Minibinder variants against a DUF47 family protein from Methanomicrobia

Target sequence: MREEKKEKKVSEIFLKTVNSFYKESATIFKECDEILDNYKKGKDITDDLNAFKLRRPSIFALIDGIFHKEVDLEDKLDRAGIEEEKREKMREFKNRFAGLSDEIDLFVLAELGIGI

Starting binder: MSRREKRRRFRRIIRKYEREGELRKEDFEGFSLEDAVEFKHVLARKQLNKLLRKVDRAVDSGDEEDFEQLHRDVMDFLRTADREGQELERLL

The predicted pose of the binder on its target:
Amino acid sequence: MREEKKEKKVSEIFLKTVNSFYKESATIFKECDEILDNYKKGKDITDDLNAFKLRRPSIFALIDGIFHKEVDLEDKLDRAGIEEEKREKMREFKNRFAGLSDEIDLFVLAELGIGI
Amino acid sequence: MSRREKRRRFRRIIRKYEREGELRKEDFEGFSLEDAVEFKHVLARKQLNKLLRKVDRAVDSGDEEDFEQLHRDVMDFLRTADREGQELERLL
């Protein structure tokens, strides 16, 4: 009970943070989608991606969660009883970035979010 | 410049930034875009470590107000990180 309550509270704050960031970050997602689209067209995105990494460290910090790297986030949210609609927003967030990860060195994300 | 010399330069710039409150163009003379990304990672990691101690405090206390403050602090960190990166890009 007490441990489950703490886990739920941490998950709620993390989800609140992701939702708030998502609402503020439409421009970030547009930039990400543009880079992915150019990559799919066969363009060299190296400079654009490095500029994006410099301008937008925040999104890299959130992909695996600053506070939840060592935890299966989806399982934690489910056990905490977080609504499916809110879990869908987390999956959408990760899916937008996952298209970049196949060609992107995620070591940058590890340094920003995981060096804990 | 060696990797060790680069990291010492980054730390000097970070200490100067912490004292003065602004990023200055002359401190980044000669930086490539990749150097700037690397610098920002070092700065963000230092700032993140401070935030992690606040997470531990909030978990230990269990107080709702500490969790709400943590949320605000995380949002401020994320906004500040992006603002700093955008300013650094502008200075290059």

All structures and binding effects here were predictions, obtained by scoring modelled interfaces, and none was measured.

1. With alanine in place of Lys40 and phenylalanine in place of His41, predicted binding was improved, and this variant became the incumbent. His41 had only grazed target Leu112, whereas Phe41 lay against target Phe60, Ala61 and Asp64. Ala40 kept target Pro57 but gave up Leu54. The binder shifted, shedding some contacts while its Ala44 reached target Pro57 and its Arg45 formed a salt bridge with target Asp64. A smaller side chain beside a hydrophobic ring may have seated the second helix better.

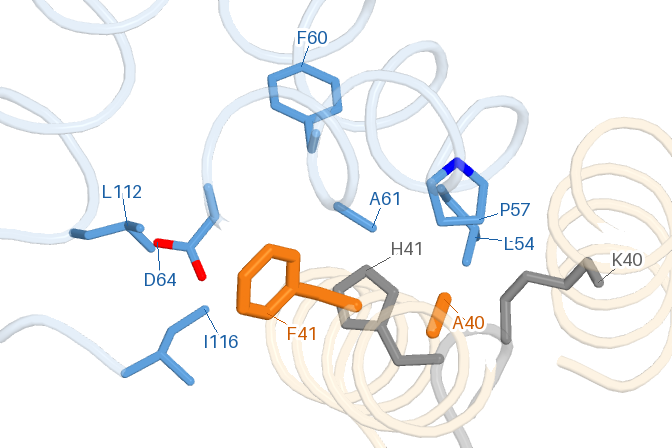
Lys40 to alanine and His41 to phenylalanine near target Leu54, Pro57, Phe60, Ala61 and Asp64, with old side chains gray, new ones orange and target residues blue. In every panel, a dashed line is a polar contact in that particular model; the description keeps to bonds found in a majority of the models.

2. Phenylalanine in place of Leu48, with tyrosine in place of Gly62, was inferior by the score. Phe48 traded target Ala61 for Gly65. In the binder's loop, Tyr62 added contacts around target Lys6, Glu7, Val10 and Ala80, but the salt bridge from binder Glu68 to target Lys16 disappeared, a loss that may have outweighed them.

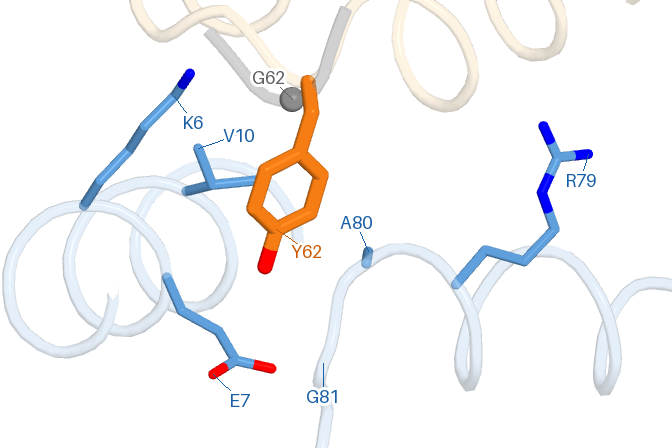
Gly62 to tyrosine beside target Lys6, Glu7, Val10 and Ala80.

3. Asparagine in place of Leu33 and tyrosine in place of Ala44 made the binder far less likely to bind, by the model. No reliable complex emerged. Leu33 had rested on target Asn50 and Ala44 on target Pro57, where a tyrosine ring may not have fitted.

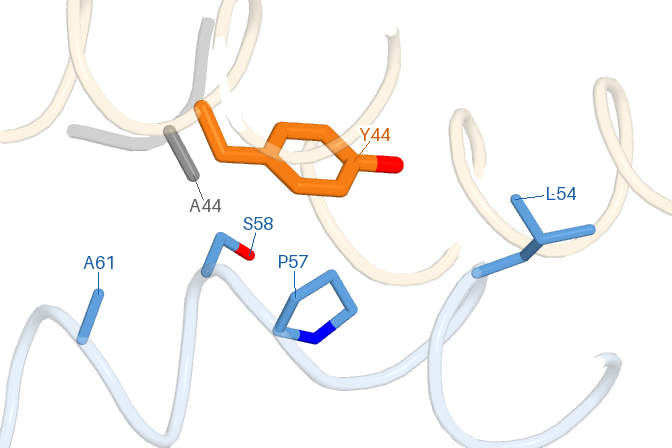
Ala44 to tyrosine near target Leu54, Pro57, Ser58 and Ala61.

4. Phenylalanine in place of both Glu68 and Glu89 had a large negative predicted effect. The rings still touched target Ile13 and Leu54, respectively, but the salt bridges to target Lys16 and Arg55 were gone. Hydrophobic contact was apparently a poor substitute for charge pairing on the third helix.

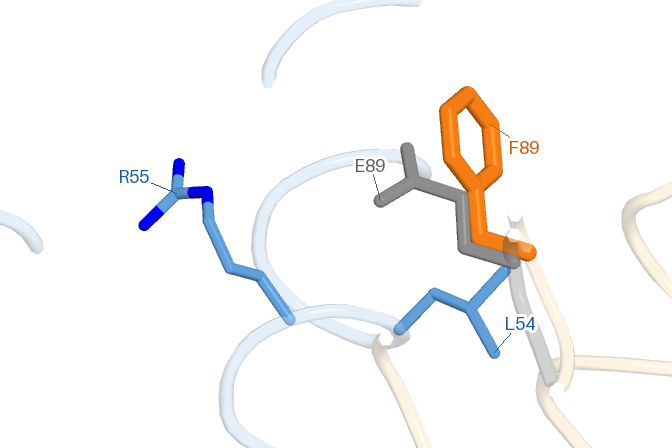
Glu89 to phenylalanine beside target Leu54 and Arg55.

5. The calculation strongly disfavored valine in place of Arg7 with histidine in place of Leu48. Position 7 made little contact either way. His48 left target Ala61 and Leu62 for Ile66, and the binder moved, pulling its Ala40 and Ala44 off target Pro57. A polar ring probably suited leucine's hydrophobic site poorly.

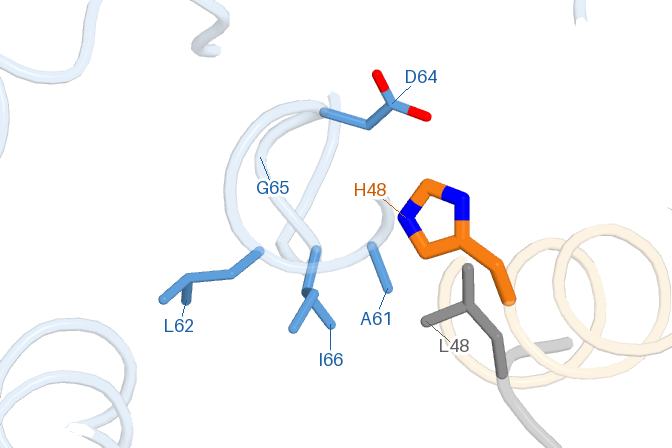
Leu48 to histidine near target Ala61, Leu62, Gly65 and Ile66.

6. Predicted binding was greatly reduced by serine in place of Glu34 and arginine in place of Asp60. Neither new residue held a consistent contact. Glu34 had merely brushed target Asn50, but Asp60 had paired with target Arg79, making the charge reversal the likelier cause.

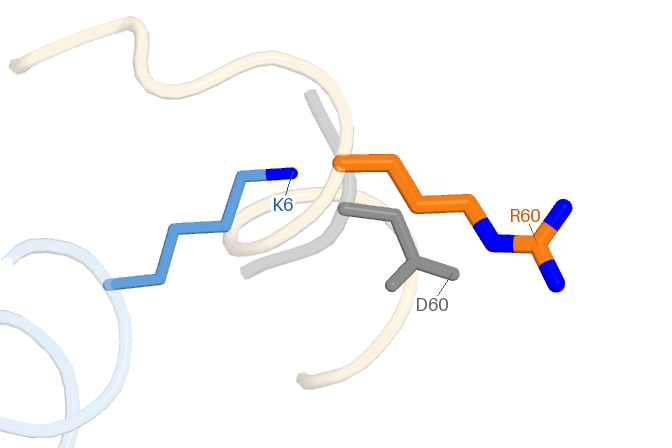
Asp60 to arginine with target Lys6, the old binder overlaid on the new pose.

7. A variant with threonine in place of Leu78 and aspartate in place of Glu89 was less likely to bind, by the model. Thr78 touched target Ser58 instead of Phe21. Asp89 kept its charge and its contact with target Leu54 but no longer bridged to Arg55, suggesting that reach mattered too.

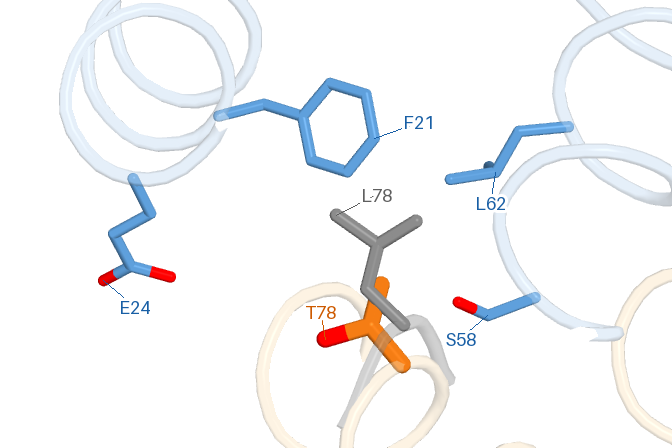
Leu78 to threonine near target Phe21, Ser58 and Leu62.

8. Glycine in place of Arg45, with glutamate in place of Asp82, was far inferior by the score. The model found no dependable binding mode. Arg45 had paired with target Asp64, while Asp82 had bridged to target Arg56 and hydrogen-bonded to Ser58, including its backbone. Glycine tends to weaken helices, and the longer glutamate may have overshot those partners.

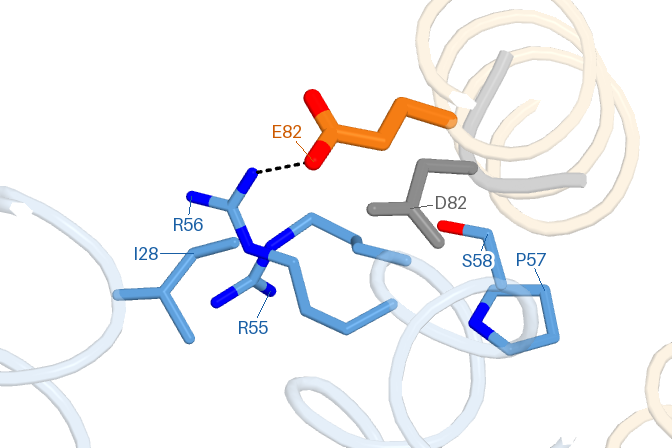
Asp82 to glutamate near target Arg56, Pro57 and Ser58.

9. The predicted effect of tyrosine in place of Glu64 and glutamine in place of Glu68 was negative. Tyr64 touched target Lys9 and Ile13, as glutamate had. Gln68 barely reached Ile13 and, being neutral, formed no salt bridge with target Lys16, which plausibly explained the decline.

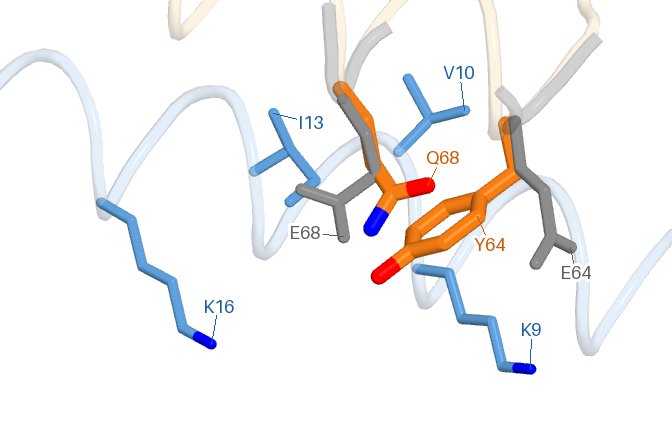
Glu64 to tyrosine and Glu68 to glutamine near target Lys9, Ile13 and Lys16.

10. Leucine in place of Gly62 and tyrosine in place of Glu68 were together heavily disfavored by the calculation. The binder could not be placed with confidence. The mutations removed the acidic partner of target Lys16 and a glycine that may have let the loop turn near target Lys6 and Val10.

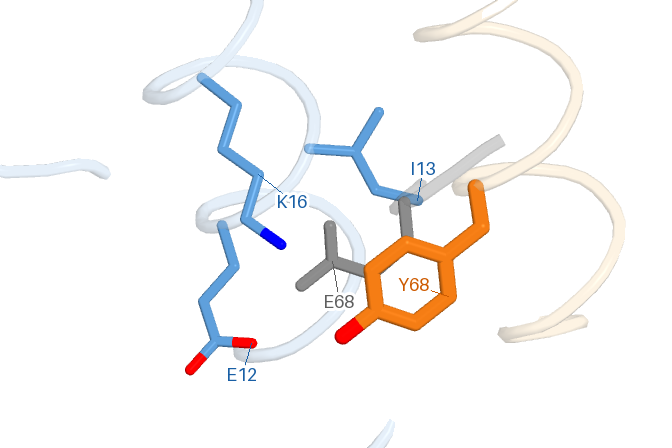
Glu68 to tyrosine near target Glu12, Ile13 and Lys16.

11. With isoleucine in place of Val37 and valine in place of Leu88, the variant was superior by the score and became the incumbent. Ile37 met the same target residues as before, Asn50, Lys53 and Leu54, and position 88 stayed on Leu54. A closer fit around that leucine was possible, but the unchanged contacts did not explain the gain.

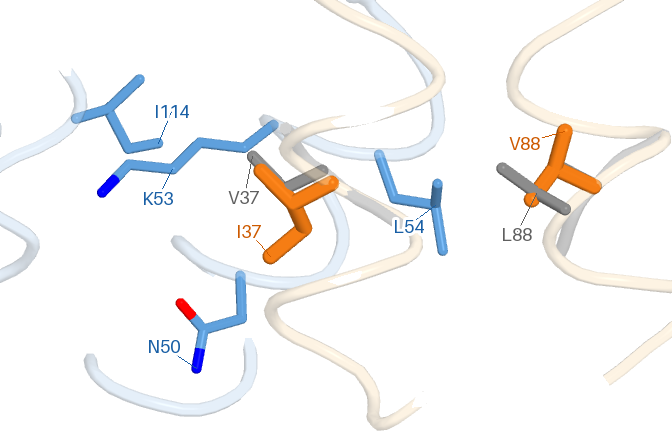
Val37 to isoleucine and Leu88 to valine near target Asn50, Lys53 and Leu54.

12. Valine in place of Ile37 and methionine in place of Ala40 reduced predicted binding. Position 37 kept its partners, and Met40 reached target Leu54 as well as Pro57. However, binder Phe41 and Arg45 both lost contact with target Ala61. The long side chain may have propped the helix away, though the return to valine could also have contributed.

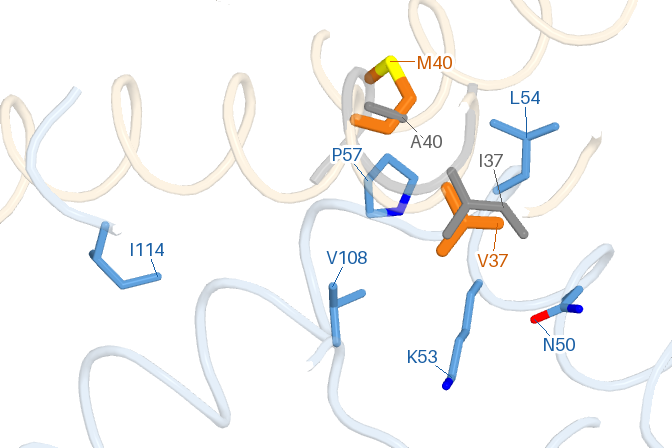
Ile37 to valine and Ala40 to methionine near target Asn50, Lys53, Leu54 and Pro57.

13. Aspartate in place of Gly62, with tyrosine in place of Met75, had a strongly negative predicted effect. Asp62 only skimmed target Lys6. Flexible Met75 had spanned target Ser20, Phe21 and Glu24, whereas the stiffer tyrosine kept only Ser20. Binder Glu68 also lost its bridge to target Lys16.

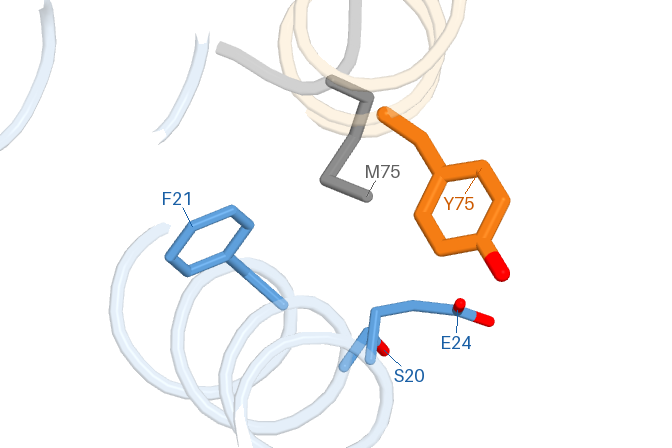
Met75 to tyrosine beside target Ser20, Phe21 and Glu24.

14. By the model, histidine in place of Ala81 and serine in place of Asp82 left the binder much less likely to bind. No credible arrangement was predicted. Histidine may have crowded target Ser58, which Ala81 had touched, and serine lacked the charge to pair with target Arg56.

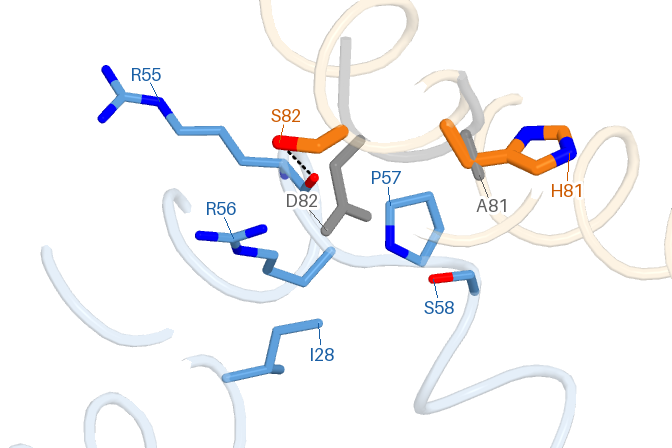
Ala81 to histidine and Asp82 to serine near target Arg56, Pro57 and Ser58.

15. Tyrosine in place of Ile37 and glutamine in place of Asp82 gave a variant far inferior by the score. Its position on the target was unresolved. Tyrosine may have been too bulky beside target Lys53 and Leu54, while glutamine was neutral and longer than the aspartate that had held target Arg56 and Ser58.

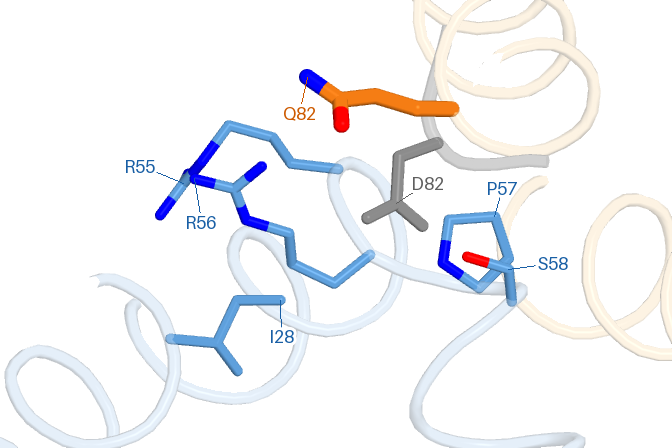
Asp82 to glutamine near target Arg55, Arg56 and Ser58.

16. With leucine in place of Glu64 and threonine in place of Phe77, predicted binding was sharply reduced. Leu64 added target Val10 to Lys9 and Ile13, but Thr77 lost the ring's contacts with target Ser58 and Leu62. Binder Leu48 also left target Ala61. Removing the phenylalanine probably left a hydrophobic gap.

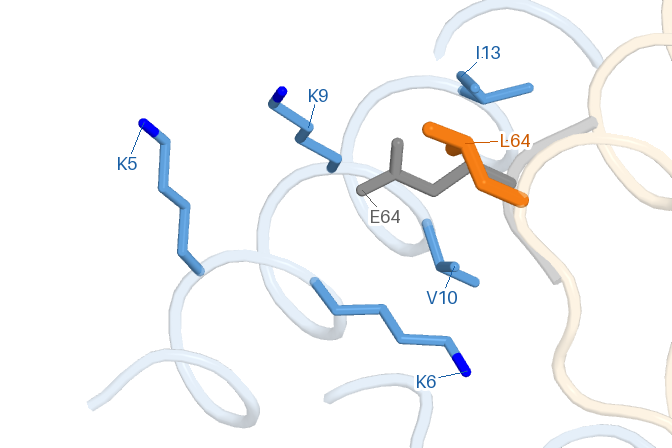
Glu64 to leucine beside target Lys9, Val10 and Ile13.

17. Serine in place of Ala40, with isoleucine in place of Glu68, was strongly disfavored by the calculation. Ser40 stayed on target Pro57, but Ile68 hardly met target Ile13 and could not pair with Lys16. Binder Ala36 and Val88 also came off target Leu54. Contacts gained elsewhere apparently did not compensate.

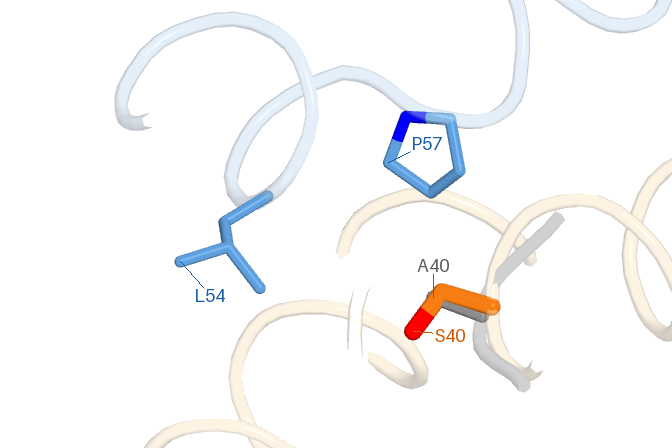
Ala40 to serine beside target Leu54 and Pro57.

18. The predicted effect was large and negative for tryptophan in place of Phe77 and threonine in place of Asp82. Trp77 added target Ala61 to Ser58 and Leu62. Thr82 hydrogen-bonded to target Arg56 and the Arg55 backbone, but lost the salt bridge and the bonds to Ser58. The aspartate's charge and geometry seemed hard to replace.

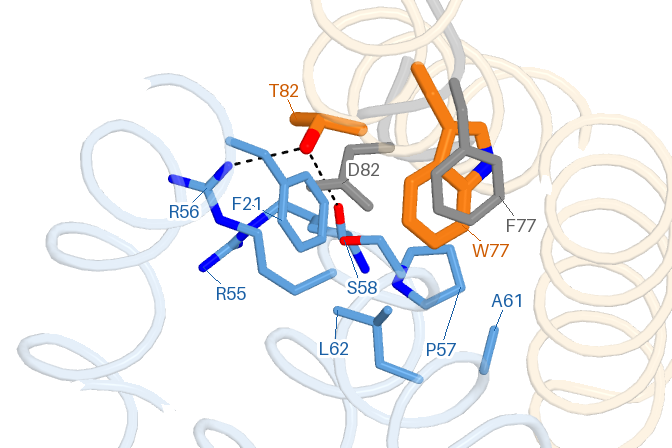
Phe77 to tryptophan and Asp82 to threonine near target Arg55, Arg56, Ser58, Ala61 and Leu62.

19. A variant with tryptophan in place of Gly62 and histidine in place of Val74 was inferior by the score. Trp62 covered target Glu7, Val10 and Ala80, and His74 gained a hydrogen bond to target Ser20. Binder Arg45 found a new salt bridge to target Glu70, but those from binder Glu68 and Arg79 to target Lys16 and Glu24 broke. The added bulk may have displaced the third helix.

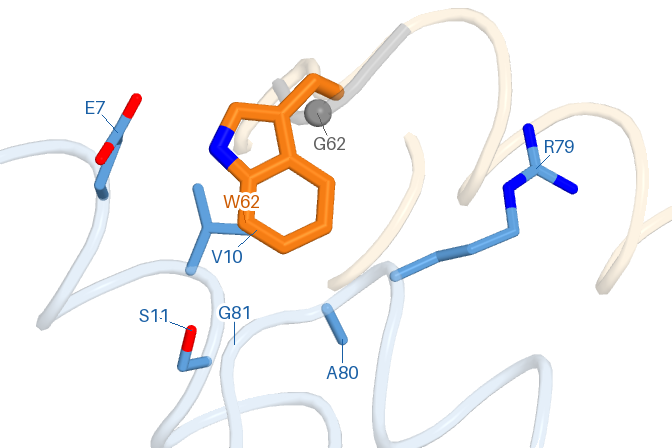
Gly62 to tryptophan near target Glu7, Val10 and Ala80.

The best design overall was variant 11, carrying Ile37, Ala40, Phe41 and Val88. It was far superior to the starting binder by the score, and its interface was predicted with confidence.

Final sequence: MSRREKRRRFRRIIRKYEREGELRKEDFEGFSLEDAIEFAFVLARKQLNKLLRKVDRAVDSGDEEDFEQLHRDVMDFLRTADREGQEVERLL

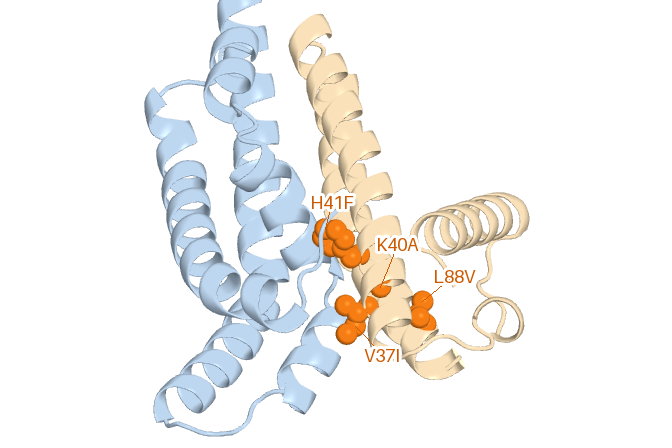
The final complex, with the target pale blue, the binder pale orange and side chains that differ from the start as orange spheres.

Because mutations came in pairs, preferences at single positions remained inferences. On the binder's second helix, the predictions favored small alanines at 40 and 44 against target Pro57, phenylalanine at 41 against target Phe60 and Ala61, and leucine at 48 against target Leu62. Aliphatic Ile37 and Val88 suited target Leu54. On the third helix, they favored hydrophobic Met75 and Leu78 against target Phe21, and Phe77 against target Leu62.

Around this packing, the predictions favored complementary charges with the right reach: binder Asp82 for target Arg56 and Ser58, Glu68 for target Lys16, Glu89 for target Arg55, Asp60 for target Arg79, and Arg45 for target Asp64. Every variant that replaced Asp82, Glu68 or the loop's Gly62 was disfavored. The changes to avoid, by these calculations, were removing or reversing paired charges, putting polar residues in the hydrophobic sites, and adding bulk at positions 40, 44, 62 or 81, even when it brought new contacts.